User: The target is the putative nitrogen fixation protein NifT from Gammaproteobacteria.

Target sequence: MPSVMLRENEGQLSLYIAKKDLEAMVVSLEHDSSDHWGGRIELDDGSAWYLDPMDKPKLPKTVRVRRA

Starting minibinder: SKSEKERMLEFMATTVEHIMRKMQNGGPDPDFMEFIKDLAKSKTFKKYSKEFLKQGESKELKEFLKKFLKEIEKLNQ

Predicted structure:
Amino acid sequence: MPSVMLRENEGQLSLYIAKKDLEAMVVSLEHDSSDHWGGRIELDDGSAWYLDPMDKPKLPKTVRVRRA
Amino acid sequence: SKSEKERMLEFMATTVEHIMRKMQNGGPDPDFMEFIKDLAKSKTFKKYSKEFLKQGESKELKEFLKKFLKEIEKLNQ
């Protein structure tokens, strides 16, 4: 379960995985509510990850994800 | 339509500022510490750091990044 940095720039959510030297845009986020944010994350490289849902965080934020 | 270099510099500014704020103001955060361990080994981060020190606009972030790079070099010994 890598620790990753989530960030937002001009409305675009992206994810950086330092362990893999990977930064990719989030093209789909399963849950996008203020009190239920996260779930399945699909990246523009075709990979999918899972973030245990949380309250919508202030970004940037370091979180743990697992491969979905 | 930002260039690839502009996107890299914005990424580095965001990343370095995030690290700086967490180190100045954060309590224990295992997710952040694991992220730092991975970042310390990243060839891409080292490459981008050199470019950010040359072309980044923020003196504060560049000064912090210089100190941070020295610290992670010690950890890698």
């Amino acid at each position: 379960m890598p620790s990753v940095m989530l960030r937002e720039n001009e409305g675009q959510l992206s994810l950086y995985i330092a362990k893999k030297d990977l930064e990719a845009m989030v093209v789909s986020l399963e849950h996008d509510s203020s009190d239920h944010w996260g779930g399945r994350i699909e990246l523009d490289d075709g990979s999918a990850w899972y973030l245990d849902p949380m309250d919508k965080p202030k970004l940037p934020k370091t979180v743990r994800v697992r491969r979905a | 339509s930002k260039s690839e270099k502009e996107r890299m510099l914005e990424f580095m500014a965001t990343t370095v500022e995030h690290i700086m704020r967490k180190m100045q103001n954060g309590g224990p955060d295992p997710d952040f510490m694991e992220f730092i361990k991975d970042l310390a080994k990243s060839k891409t981060f080292k490459k981008y750091s050199k470019e950010f020190l040359k072309q980044g606009e923020s003196k504060e972030l560049k000064e912090f990044l210089k100190k941070f790079l020295k610290e992670i070099e010690k950890l890698n010994q």

All structures and outcomes here are computed predictions, with no experimental check behind them.

Does the K2I+E34R variant bind the target less or more avidly than the starting design, our baseline?

Model: About equally avidly, by prediction, so the baseline stays. In binder helix 1, Lys2 forms a salt bridge with target Glu10, whereas Ile2 makes no lasting contact. In helix 2, Glu34 rests against target Ser3 and Arg64; Arg34 keeps the Ser3 contact but puts a positive charge beside Arg64. The binder's own Glu10 trades a hydrogen bond to target Asn9 for a salt bridge with target Arg7, which may offset the losses.

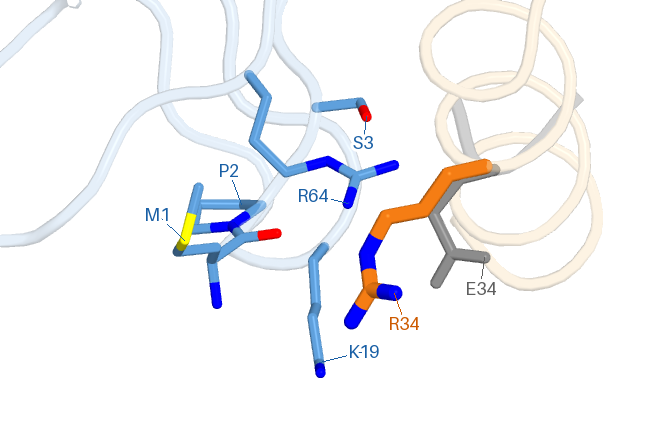
E34R near target Ser3, Lys19 and Arg64, with the old side chain gray, the new one orange and target residues blue. In every panel, a dashed line is a polar contact in that particular model; some don't hold up in repeat predictions, and the text doesn't count them.

User: True or false: E63D boosts the binder's affinity.

Model: False; predicted affinity stays about level, and the change is not kept. Position 63 lies in binder helix 4, where neither glutamate nor the shorter aspartate holds a contact with the target.

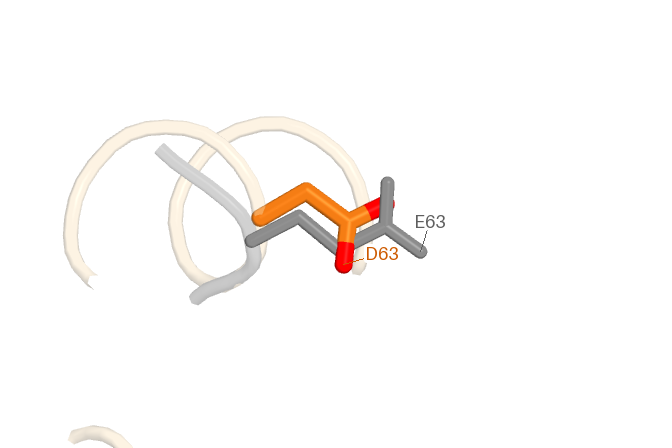
E63D, with no target residue near enough to draw.

User: Is K2L+D31G bad news for binding?

Model: Yes, modelled binding suffers, so both changes are dropped. Binder Leu2 loses the salt bridge to target Glu10. In helix 2, Gly31 keeps the backbone hydrogen bond to target Ser3 but lacks Asp31's salt bridge to Arg64. Since losing Lys2 is tolerated in K2I+E34R, suspicion falls on glycine, which offers no side chain and can loosen a helix, though neither change is tested alone.

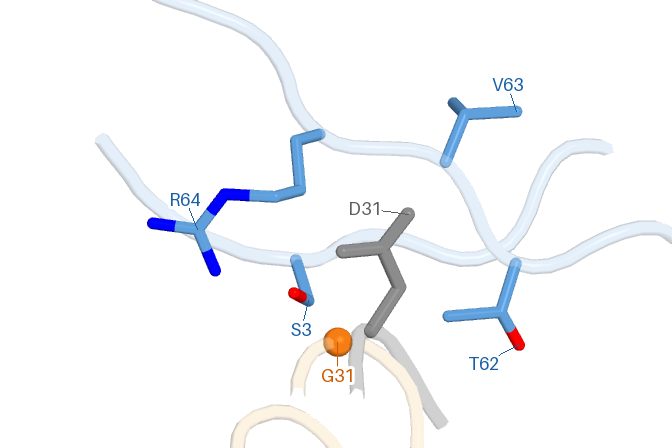
D31G beside target Ser3, Thr62, Val63 and Arg64.

User: Does S42L give the target a stronger partner than the baseline?

Model: No, a roughly equivalent one is predicted, and Ser42 stays. This binder loop serine hydrogen-bonds to target Asp21, while leucine leans against Ala18 and Asp21 instead. Binder Phe11 also loses touch with target Glu23, and binder Thr15 with target Met5. The new packing may just balance what is lost.

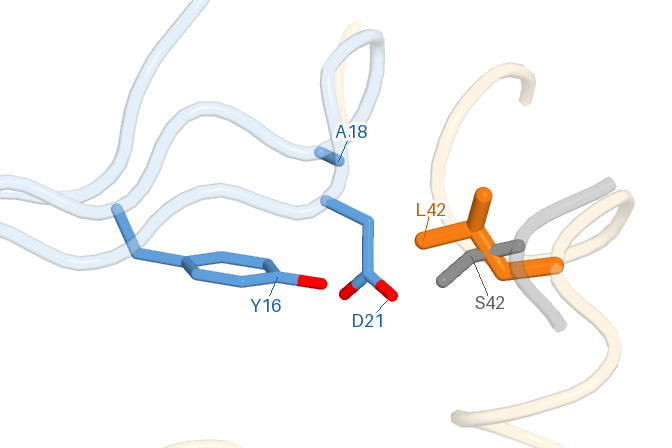
S42L with target Tyr16, Ala18 and Asp21.

User: Does P30T leave the binder's affinity intact?

Model: Yes, computed affinity is essentially intact, with no gain to carry forward. Position 30 in binder helix 2 only grazes target Arg64, whether proline or threonine. Elsewhere, binder Glu34 leaves target Ser3, and the Glu10 residues of the two chains come close, apparently at little cost.

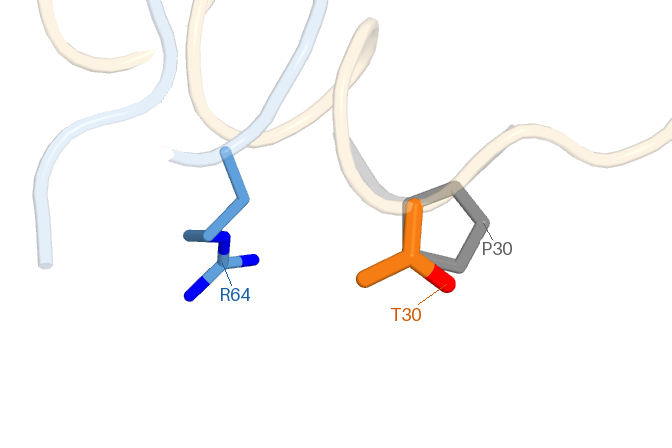
P30T next to target Arg64.

User: Does binding get worse or better with D38Y?

Model: Far worse, the prediction says, so Asp38 stays. From binder helix 2 it lies against target Ala18 and Lys19. With tyrosine, the binder cannot be placed reliably on the target, so there are no new contacts to interpret. The ring may simply be too bulky for this spot.

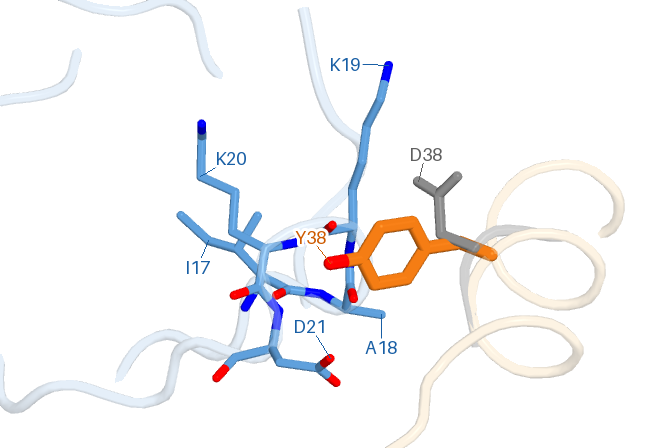
D38Y laid onto the baseline's pose, beside target residues Ile17 through Asp21.

User: Does the F35Y variant bind less or more avidly than the baseline?

Model: Much less avidly, as modelled, and it is discarded. Phe35, in binder helix 2, nestles among target Ser3, Val4, Met5, Tyr16, Ala18 and Thr62. The tyrosine variant yields no trustworthy binding arrangement. Only a hydroxyl is added, which suggests that this snug, partly nonpolar site lacks either room or a hydrogen-bond partner for it.

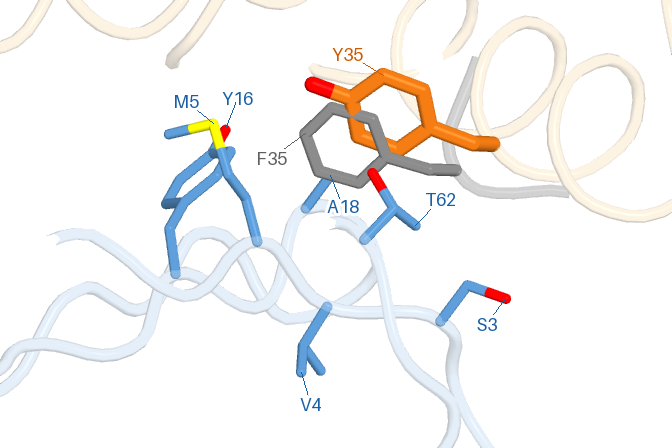
F35Y laid onto the baseline's pose, among target Ser3, Val4, Met5, Tyr16, Ala18 and Thr62.

User: True or false: K2R+T14I boosts affinity for the target.

Model: False; predicted affinity goes down, and the baseline stands. Both changes are in binder helix 1. Arg2 keeps lysine's charge but not its salt bridge to target Glu10. Thr14 touches target Arg7 and Pro60, whereas Ile14 touches only Arg7. Binder Asp31 gains a contact with target Thr62. This variant alone cannot show which change does the harm.

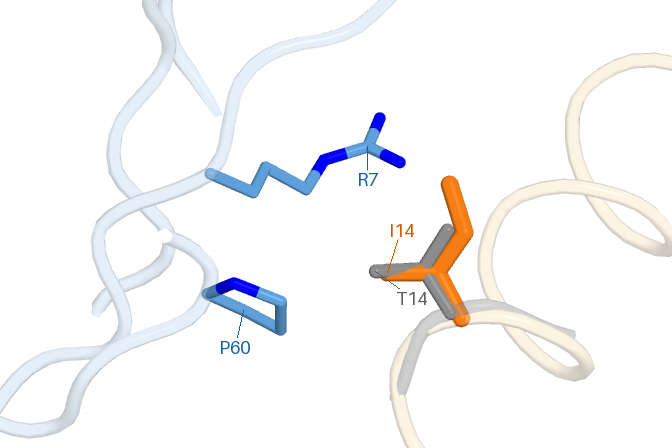
T14I with target Arg7 and Pro60.

User: Is F11L bad news for binding?

Model: No, good news: predicted binding rises sharply, and this becomes the baseline. Leu11, in binder helix 1, meets the same target residues as Phe11, namely Arg7, Tyr16 and Glu23. The only addition is binder Asp31 against target Thr62, which also appears in the unsuccessful K2R+T14I. The contacts therefore do not explain the gain; perhaps a smaller aliphatic side chain fits here more comfortably than a rigid ring.

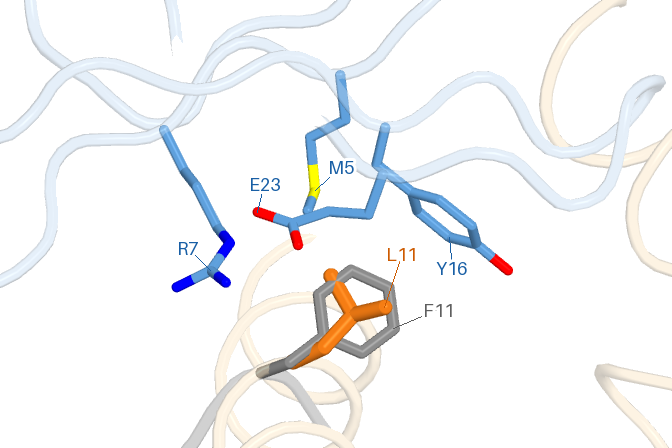
F11L among target Met5, Arg7, Tyr16 and Glu23.

User: Does adding T15I give the target a stronger partner?

Model: No, an about equivalent one by prediction, so Thr15 stays. In binder helix 1, threonine touches target Met5, and the more hydrophobic isoleucine reaches Tyr16 as well. Binder Phe35 meanwhile loses contact with target Ala18, so the packing seems to be redistributed without improving.

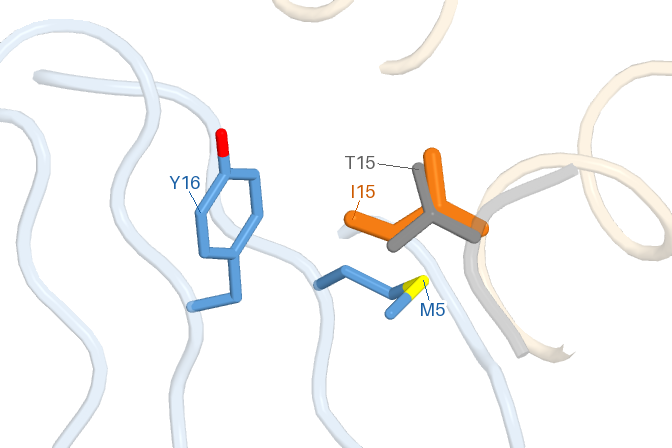
T15I beside target Met5 and Tyr16.

User: Does L39T leave affinity intact?

Model: No, computed affinity drops steeply, and Leu39 is retained. From binder helix 2, leucine presses against target Tyr16 and Ala18, which the shorter, more polar threonine hardly reaches. Binder Asp31 also loses target Thr62. Binder Glu34 gains a salt bridge to target Arg64, and binder Thr44 a backbone hydrogen bond to target Asp21, but these apparently cannot replace the hydrophobic packing.

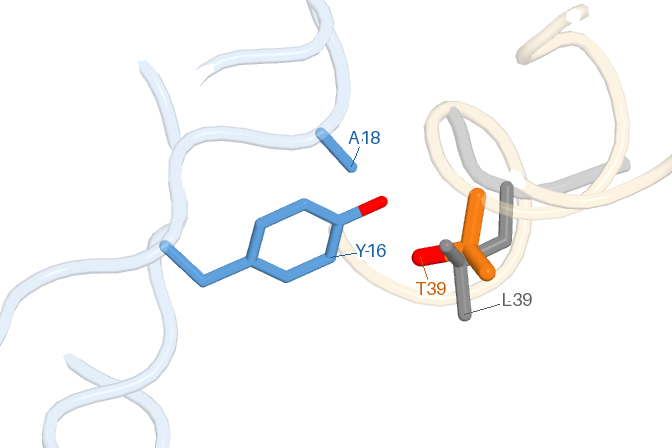
L39T facing target Tyr16 and Ala18.

User: Does binding get worse or better with T44D?

Model: Better, most likely, going by the prediction, and the baseline now carries F11L+T44D. Thr44, in binder helix 3, touches target Asp21 and hydrogen-bonds to it. Asp44 stays in contact but gives up that bond and brings two negative charges together. That would ordinarily be unfavorable, so the contacts do not account for the improvement.

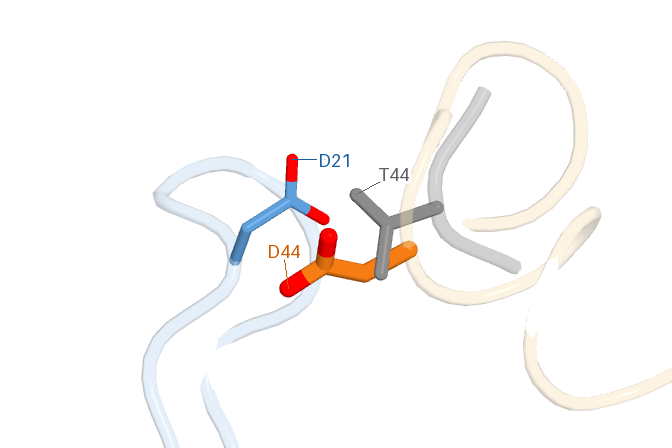
T44D next to target Asp21.

User: Does the S42Q variant bind less or more avidly than this baseline?

Model: Far less avidly, as predicted, so serine stays in the binder loop. Gln42 loses the hydrogen bond to target Asp21 and only skims Ala18, Lys19 and Asp21. Binder Glu10, Leu11 and Thr15 also lose target Asn9, Glu23 and Met5, respectively, although binder Thr14 gains a hydrogen bond to target Arg7. On the earlier baseline, leucine gives up the same Asp21 bond harmlessly, so the trouble may be a long polar side chain that supplies no packing in exchange.

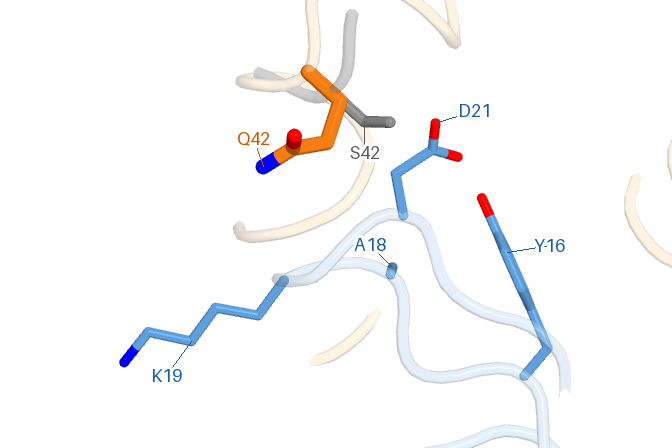
S42Q with target Tyr16, Ala18, Lys19 and Asp21.

User: True or false: T14I on its own boosts affinity.

Model: False; modelled affinity goes down, and the change is dropped. Binder Thr14 sits against target Arg7 and Pro60, while Ile14 here meets Asn9 and Pro60. Binder Glu34 also comes away from target Arg64. In both variants containing it, isoleucine holds only one of threonine's two partners, suggesting that the larger side chain fits poorly between them.

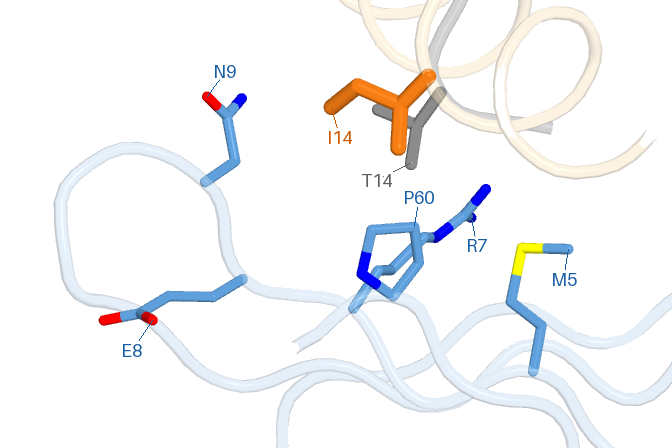
T14I among target Met5, Arg7, Glu8, Asn9 and Pro60.

User: Is E10S+D31V bad news for binding?

Model: No, good news: predicted binding rises, and both changes join the baseline. In helix 1, binder Glu10 hydrogen-bonds to target Asn9, whereas Ser10 bonds to both Arg7 and Asn9. Binder Val31 gives up the salt bridge to target Arg64 but keeps the backbone bond to Ser3 and the packing against Thr62 and Arg64, adding Val63.

Elsewhere, binder Arg7 hydrogen-bonds to the backbone of target Glu23 while nearing the like-charged target Arg7. Binder Thr14 replaces Thr15 against target Met5, and binder Glu34 leaves target Ser3 and Arg64. Both the extra hydrogen bonds and valine's nonpolar fit on the strand could help, but the credit cannot be divided.

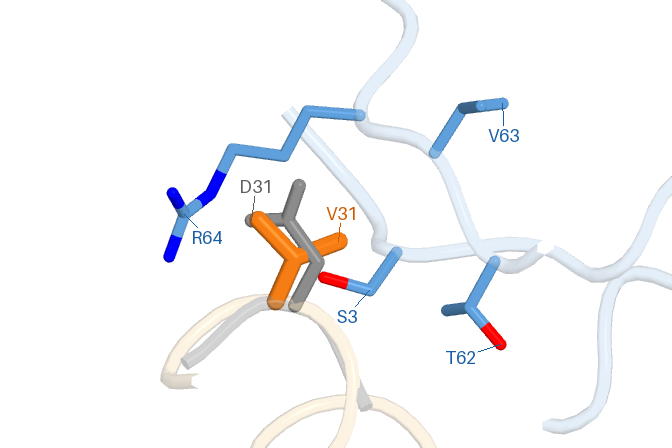
D31V with target Ser3, Thr62, Val63 and Arg64.

User: Does T14D give the target a stronger partner than the baseline?

Model: No, a much weaker one is predicted, so Thr14 stays. In this baseline it touches target Met5, Arg7 and Pro60. Asp14 keeps Pro60 and forms a salt bridge with target Arg7, but loses Met5. The hydrogen bonds from binder Arg7 to target Glu23 and from binder Ser10 to target Asn9 also vanish, as does the close approach of the two arginines. A charge seems ill suited to this partly nonpolar spot, even with a partner available.

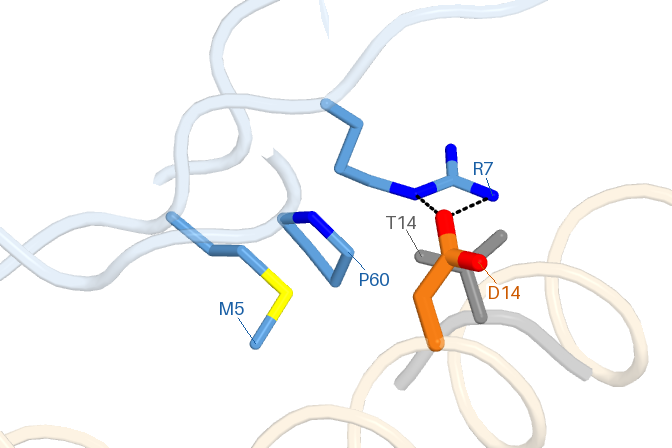
T14D beside target Met5, Arg7 and Pro60.

User: Which design comes out best overall?

Model: The one carrying E10S+F11L+D31V+T44D. It is predicted to bind far better than the start, and its interface is modelled with confidence.

Final sequence: SKSEKERMLSLMATTVEHIMRKMQNGGPDPVFMEFIKDLAKSKDFKKYSKEFLKQGESKELKEFLKKFLKEIEKLNQ

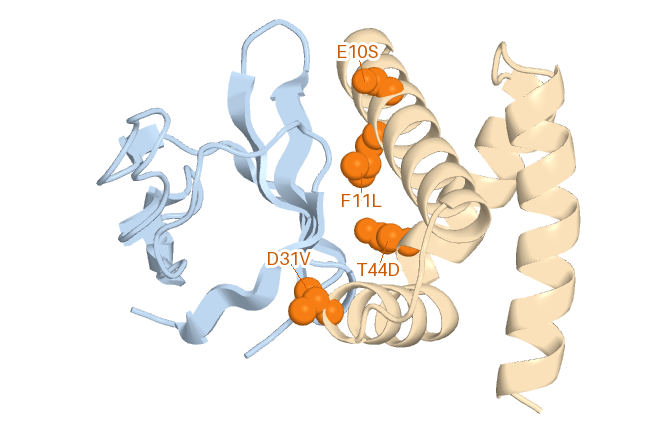
The whole final complex, with the target pale blue, the binder pale orange and side chains that differ from the start as orange spheres.

User: What does this target want from a binder?

Model: The predictions favor closely fitted hydrophobic side chains around target Tyr16: binder Leu11 toward target Arg7 and Glu23, Phe35 over the strand from Ser3 to Met5, and Leu39 against Ala18. Size appears to matter, since leucine far outdoes phenylalanine at 11, while tyrosine at 35 and threonine at 39 fare very badly. Binder His18 also packs against target Met5, Pro60 and Lys61 and hydrogen-bonds to Thr62, though no variant tests it.

Around that core, they favor compact binder residues: Thr14 by target Arg7 and Pro60, Asp38 by Ala18 and Lys19, and Ser42 and Asp44 by Asp21. Binder Ser10 and Val31 are favored as a pair, one offering hydrogen bonds and the other nonpolar packing. The predictions argue against isoleucine or aspartate at 14, tyrosine at 38, glutamine at 42 and probably glycine at 31. Charge pairing alone is a poor guide here, and good fit appears to count for more than added salt bridges.